Substitutions in a nanobody against Aquimarina acylphosphatase

The target is an acylphosphatase from Aquimarina.

Target sequence: MTKHYNITVKGIVQGVWYRKNTLEKAKQLNINGFVMNMPNGDVYVEAEGTSKQLNDLLEWCATGPEFAQVDTVSFEESHMKSFTDFEIRH

Starting nanobody, numbered sequentially rather than by an antibody scheme: QVQLVESGGGLVQTGDSLRLSCAASGRTSSIRSMGWFRQAPGKERELVAAIILRNGVSYYADFAKGRFTISRDNAKNMLYLRMSSLKPEDTAVYYCAAVREDEISKRVEDYDYWGQGTQVTVSS

Predicted structure:
């Protein structure tokens, strides 16, 4: 029942501790994957977990940490890469 | 090729509840997410709530949290907004909107289809 989501977060989302807070939230939800900043200003997440875990992460992403201004969160389902932890990538 | 028609607006009193409906027709299989926006006189159109149709993931603006509930009936191509504890500041034209992506968006320009709006007026 584990799925893989590719998540894109647009807005004022870099330089506001978004990646650190995503890592913390993913650990709380027991989600594996990674989060990174994109050159175009987006935050990008790949996450693996149950549908409930992933939907909870998506709902969190739409708000983000205190100083983020999230405009848009989108996702697509993709095949498993079988991550074993959650990390910040550069 | 998608039509959205809102209904359920009207004049109500402070503290009342109201349910808005939005019927989608046409090429509805292309719609992936929907939302409710509102526009009060002299103000910008703003997101009230949005929902991704296939998984039910939703988002609410701060003023709507705890008072409004967005929901959908995918089989009937209906979107709903249940509004409770209404206040005069909720007075606005409420719009149904749809997008062809699995996304939550606060941006008006991201939405592909719009309804004509339904007036909600909350008297004191």

All structures and effects described here come from computation, not from experiment.

Trial 1. In the binder's CDR2, R54 rests against target F75 and forms a salt bridge with target E77. In CDR3, D110 hydrogen-bonds to target T72. Where does the R54E, D110L variant land relative to the starting design, our first baseline?

Prediction: Far below it, with no reliable binding arrangement found. Glutamate would bring a negative charge toward E77, and leucine cannot hydrogen-bond to T72. Either substitution, or both, could be responsible.

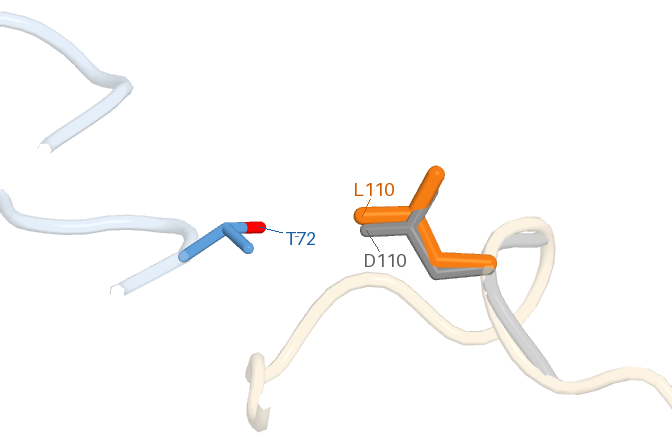
D110L is shown by target T72 on the earlier design's pose, with the old side chain gray, the new one orange and the target blue. These views use one predicted model apiece and draw its polar contacts as dashes; the text follows the consensus of the predictions, so the two can differ.

Trial 2. Binder R54 again starts out touching target F75 and E77, while I104 in CDR3 shares a backbone hydrogen bond with target V73. How would binding shift if the binder took on R54V and I104L?

Prediction: It would probably strengthen, and this pair enters the baseline. V54 gives up the salt bridge and only grazes F75, so that bridge appears dispensable. L104 keeps the bond to V73. Leucine's shape may fit better, but the gain cannot be assigned to either substitution alone.

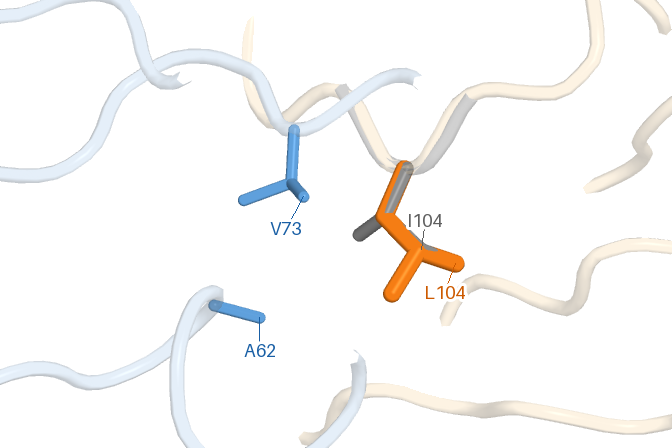
I104L is shown with target A62 and V73.

Trial 3. Binder D102, in CDR3, lies against target F75 and hydrogen-bonds to it backbone to backbone. Does D102V make the binder stickier?

Prediction: No, about equally sticky, so D102 stays. Valine preserves both interactions. The backbone bond needs no particular side-chain group, and simply making this position hydrophobic seems to add nothing.

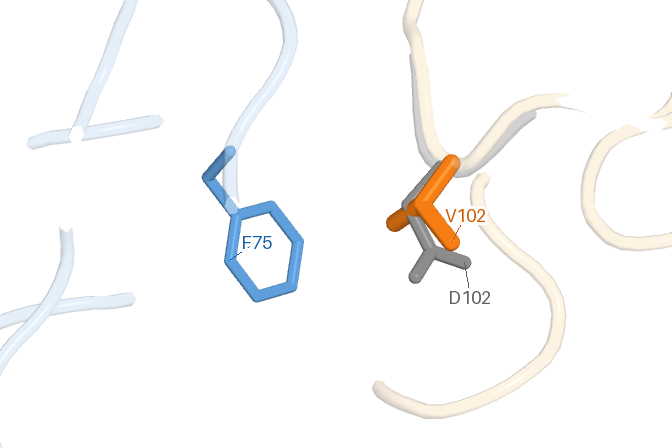
D102V is shown with target F75.

Trial 4. Binder K106, in CDR3, touches target V70, hydrogen-bonds to its backbone, and shares a backbone bond with target D71. What does K106I do to affinity?

Prediction: Affinity decreases, and lysine is kept. Isoleucine retains the backbone bond to D71 and leans on that residue, but both interactions with V70 disappear. It probably lacks the reach and the hydrogen-bonding tip that V70 calls for.

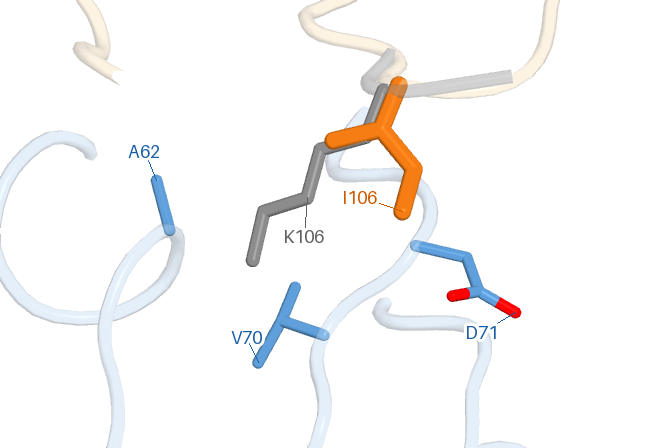
K106I is shown with target A62, V70 and D71.

Trial 5. Binder L104 is joined to target V73 by a backbone hydrogen bond. Where does the L104V variant land relative to the baseline?

Prediction: Far below it. The variant finds no convincing placement on the target. Although the bond belongs to the backbone, the side chain evidently matters, and valine may be too short to seat this stretch of CDR3.

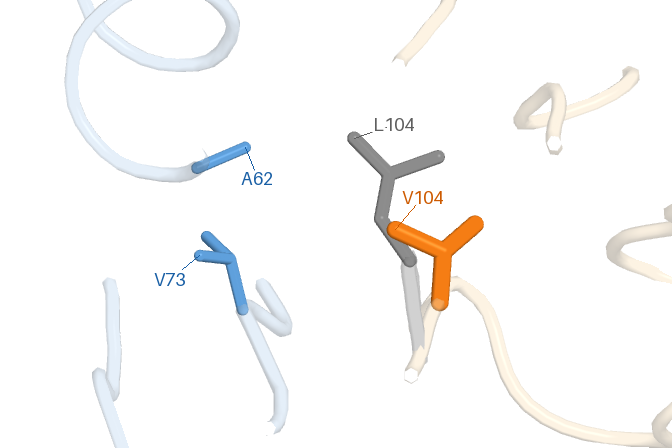
L104V is shown near target A62 and V73, overlaid on the baseline pose.

Trial 6. Binder S58, in CDR2, just brushes target E59, and L104 has its backbone bond to target V73. How would binding shift with S58G and L104V together?

Prediction: It would likely weaken greatly, again with no dependable model of the complex. L104V did this much alone, so the trial says little about glycine at 58 except that it provides no rescue.

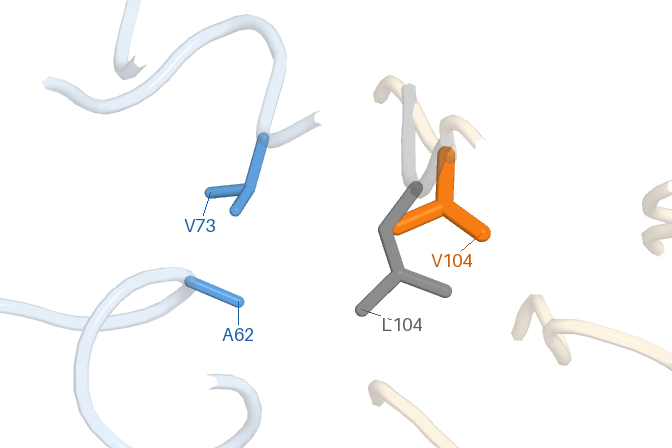
L104V is overlaid on the baseline pose beside target A62 and V73.

Trial 7. Binder R107, in CDR3, lies against target D71. Does R107G make the binder stickier?

Prediction: No, much less sticky. Glycine makes no lasting contact, and the loss spreads: binder S105 no longer touches target T72, and both S105 and D110 lose their hydrogen bonds to it. Arginine may support this part of the loop while also complementing the negative charge of D71.

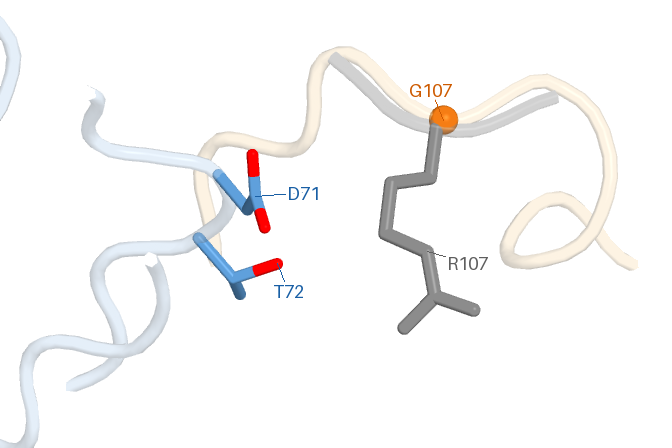
R107G is shown with target D71 and T72.

Trial 8. Binder N55, in CDR2, touches and hydrogen-bonds to the target's own N55, which lies in a helix. Binder L104 bonds to the backbone of target V73. What do N55E and L104G do to affinity?

Prediction: Affinity falls sharply, and no trustworthy pose emerges. Given the result with valine, removing the side chain at 104 could be enough. Glutamate at 55 may also sit poorly near target E59, but the effects cannot be separated.

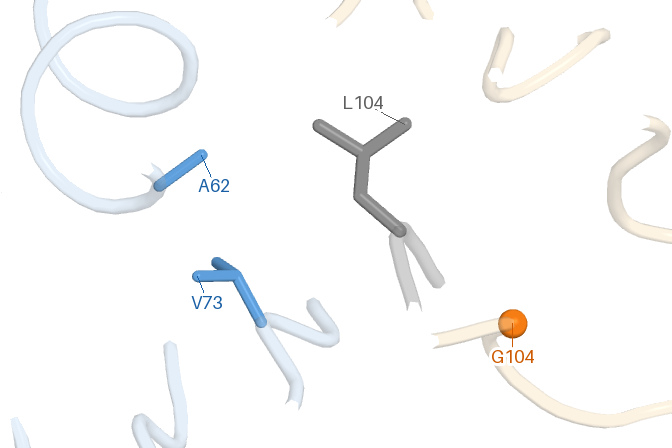
L104G is shown near target A62 and V73, overlaid on the baseline pose.

Trial 9. Binder V57, in CDR2, nestles against N55, L58 and E59 of the target helix, while binder S58 lightly touches E59. Where does the V57M, S58Q variant land relative to the baseline?

Prediction: Far below it, with its position on the target uncertain. Both new side chains are longer and may crowd the helix. Position 57 is the closer contact, but neither substitution is tested alone.

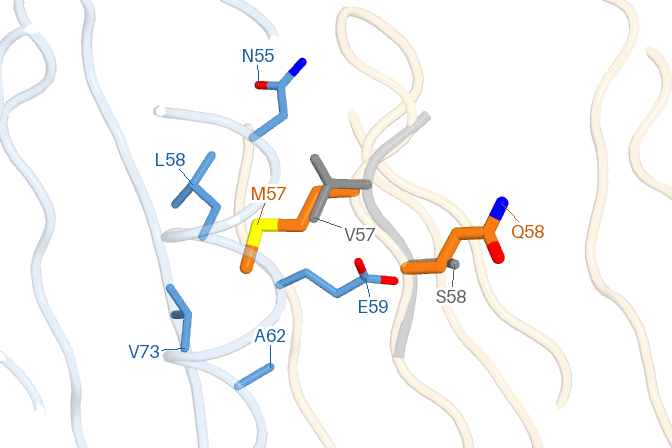
V57M and S58Q are overlaid on the baseline pose by target N55, L58, E59, A62 and V73.

Trial 10. Binder Y59, in CDR2, rests on target A62. How would binding shift with Y59Q?

Prediction: It would probably not shift, and tyrosine stays. Glutamine also reaches A62, suggesting that covering this small side chain does not take an aromatic ring.

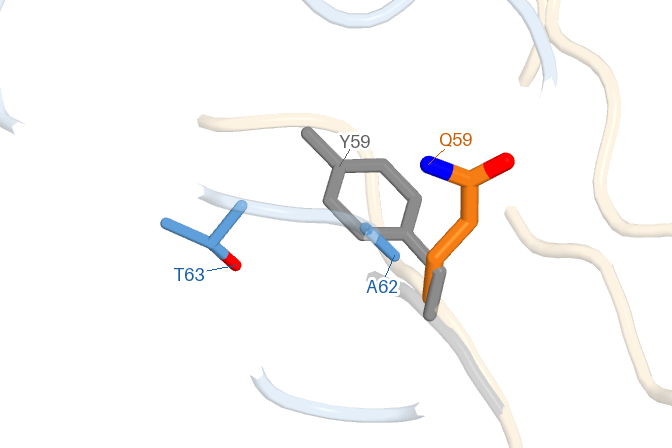
Y59Q is shown with target A62 and T63.

Trial 11. Binder R107 contacts target D71. Does R107H make the binder stickier?

Prediction: No, much less sticky. Histidine still touches D71 and even adds a hydrogen bond, so the contacts do not explain the drop. Histidine is shorter and mostly uncharged at neutral pH, which hints that, as with glycine, arginine's length or charge is missed.

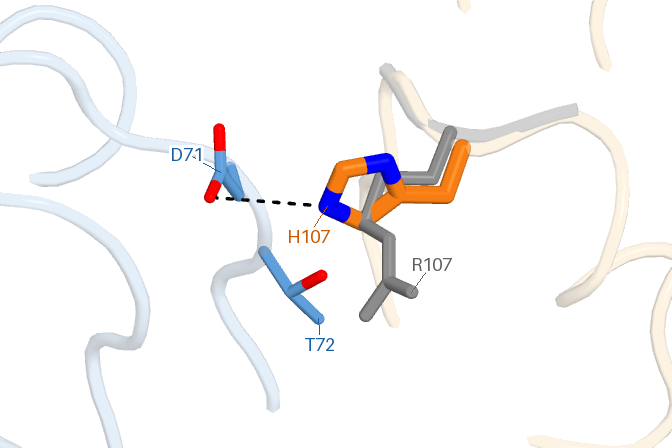
R107H is shown with target D71 and T72.

Trial 12. Binder D102 touches target F75 and pairs with its backbone. What does D102H do to affinity?

Prediction: Affinity increases, and H102 joins the baseline. The same interactions with F75 remain, so they do not reveal the cause. Valine also removed the negative charge and gained nothing, which suggests that histidine's flat ring may suit the neighboring phenylalanine.

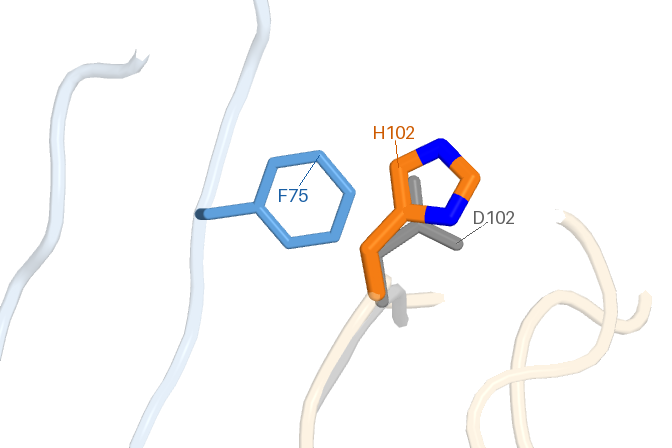
D102H is shown with target F75.

Trial 13. Binder N55 touches and hydrogen-bonds to target N55. Where does the N55S variant land relative to the baseline?

Prediction: Below it. Serine only skims target N55 and loses the hydrogen bond, while binder V57 comes away from target L58. The longer amide side chain probably helps hold CDR2 against the helix, and it is retained.

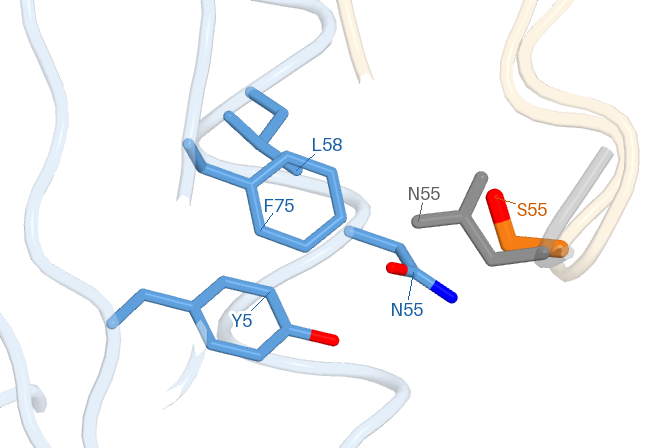
N55S is shown with target Y5, N55, L58 and F75.

Trial 14. Binder L104 makes its backbone bond with target V73. How would binding shift with L104S?

Prediction: It would likely weaken greatly. The bond to V73 survives, but binder V57 loses touch with target L58, and binder Y59 gains a hydrogen bond to that residue's backbone. Like valine, serine may be too small to fill the space here, and it is also polar.

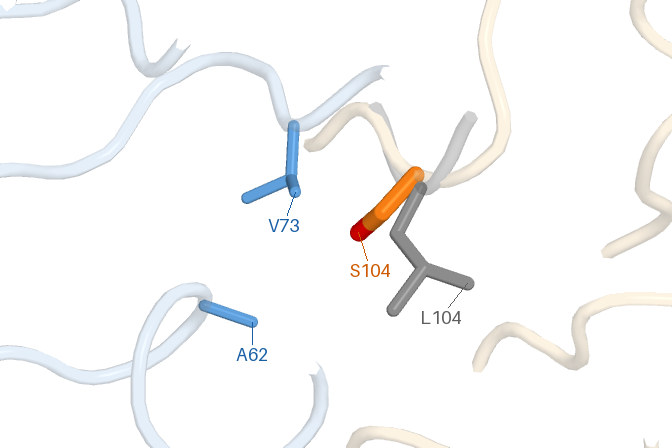
L104S is shown with target A62 and V73.

Trial 15. The baseline still has L104 bonded to the backbone of target V73. Does L104Y make the binder stickier?

Prediction: No, much less sticky. Tyrosine keeps that bond and presses against target A62, T72 and V73, but its neighbors move. Binder H102 abandons target F75, backbone bond included, to touch T72 and hydrogen-bond to S74. Binder E103 trades its T72 contact for a backbone bond with V73. The bulky ring seems to push CDR3 out of register with the target strand, so position 104 appears limited in size in both directions.

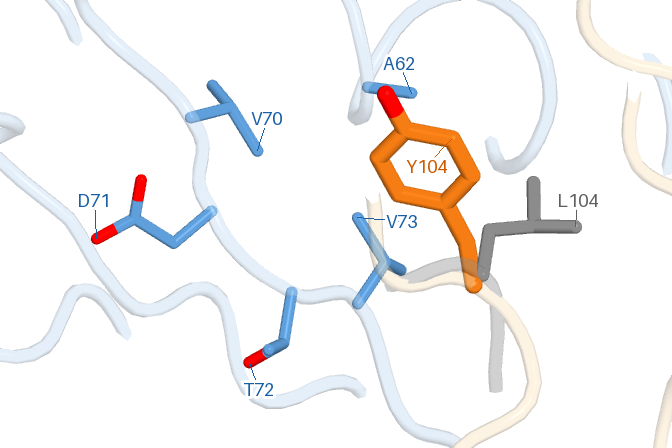
L104Y is shown with target A62, V70, D71, T72 and V73.

Trial 16. Binder S105, in CDR3, touches and hydrogen-bonds to target T72, and R107 lies against target D71. What do S105Y and R107D do to affinity?

Prediction: Affinity falls sharply. Y105 touches T72 without the hydrogen bond, and D107 puts a negative charge close to D71. Binder H102 loses its backbone bond to F75 and binder D110 its bond to T72, although K106 gains one to the backbone of target A62. Repulsion would fit the earlier results at 107, but the tyrosine may contribute too.

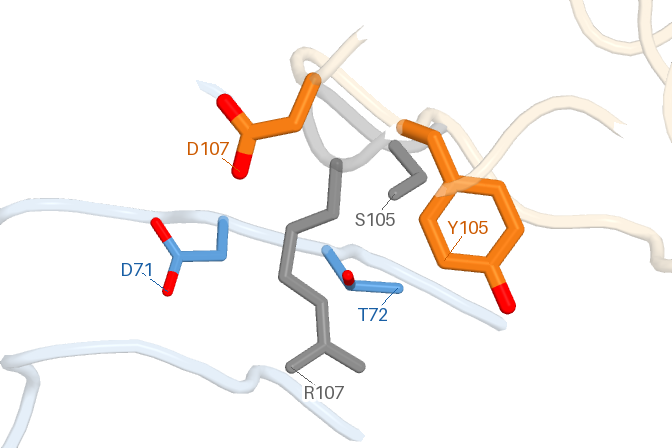
S105Y and R107D are shown with target D71 and T72.

Trial 17. Binder E101, in CDR3, has no persistent contact with the target. Where does the E101R variant land relative to the baseline?

Prediction: Above it, and R101 is carried forward. Arginine makes no persistent contact either, so any explanation is indirect. Reversing the charge may suit a target surface bearing E59, D71, E76 and E77, or it may steady the loop.

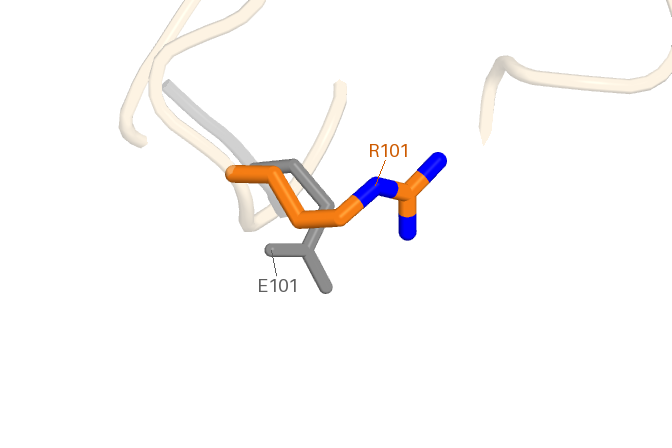
E101R is shown with no target residue close enough to be drawn.

Trial 18. Binder H102 lies against target F75 and shares a backbone bond with it. How would binding shift with H102V?

Prediction: It would likely weaken, so histidine stays. Valine still touches F75 but loses the backbone bond, while binder K106 gains a bond to the backbone of target A62. Valine kept the F75 bond in trial 3, so its loss may depend on the rest of the loop. The ranking is consistent, though: valine matches aspartate, and histidine surpasses both.

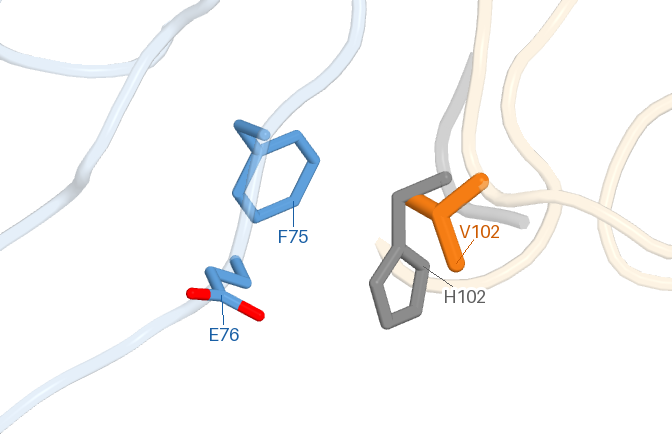
H102V is shown with target F75 and E76.

The best design carries R54V, E101R, D102H and I104L. It is predicted to bind far better than the starting nanobody, with a confidently modelled interface.

Final sequence: QVQLVESGGGLVQTGDSLRLSCAASGRTSSIRSMGWFRQAPGKERELVAAIILVNGVSYYADFAKGRFTISRDNAKNMLYLRMSSLKPEDTAVYYCAAVRRHELSKRVEDYDYWGQGTQVTVSS

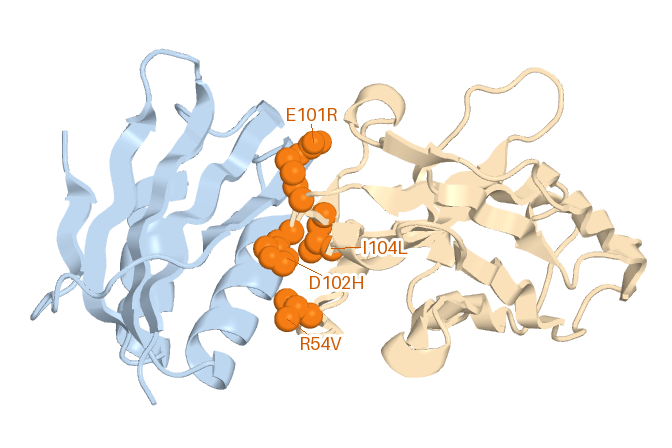
The whole final complex is shown with the target pale blue, the binder pale orange and the side chains that differ from the start as orange spheres.

The predictions favor a binder whose CDR3 runs along the target strand from V70 to F75, with backbone bonds from binder positions 102, 104 and 106 to target F75, V73 and D71. They prefer histidine at 102, a medium-sized hydrophobic side chain such as leucine at 104, lysine at 106 to reach V70, and arginine at 107 beside D71. Arginine also outdoes glutamate at 101 without direct contact. Binder S105 and D110 hydrogen-bond to target T72, though neither is tested alone.

On the helix side, the predictions favor asparagine at binder position 55, facing target N55, and the best design keeps a compact valine at 57. Position 59 accepts tyrosine or glutamine, and the salt bridge from 54 can be spared. They argue against small or very bulky residues at 104, replacing R107, shortening the side chains at 55 or 106, and probably lengthening 57 and 58 together. New contacts alone are no assurance of better predicted binding, especially when they displace CDR3 along the strand.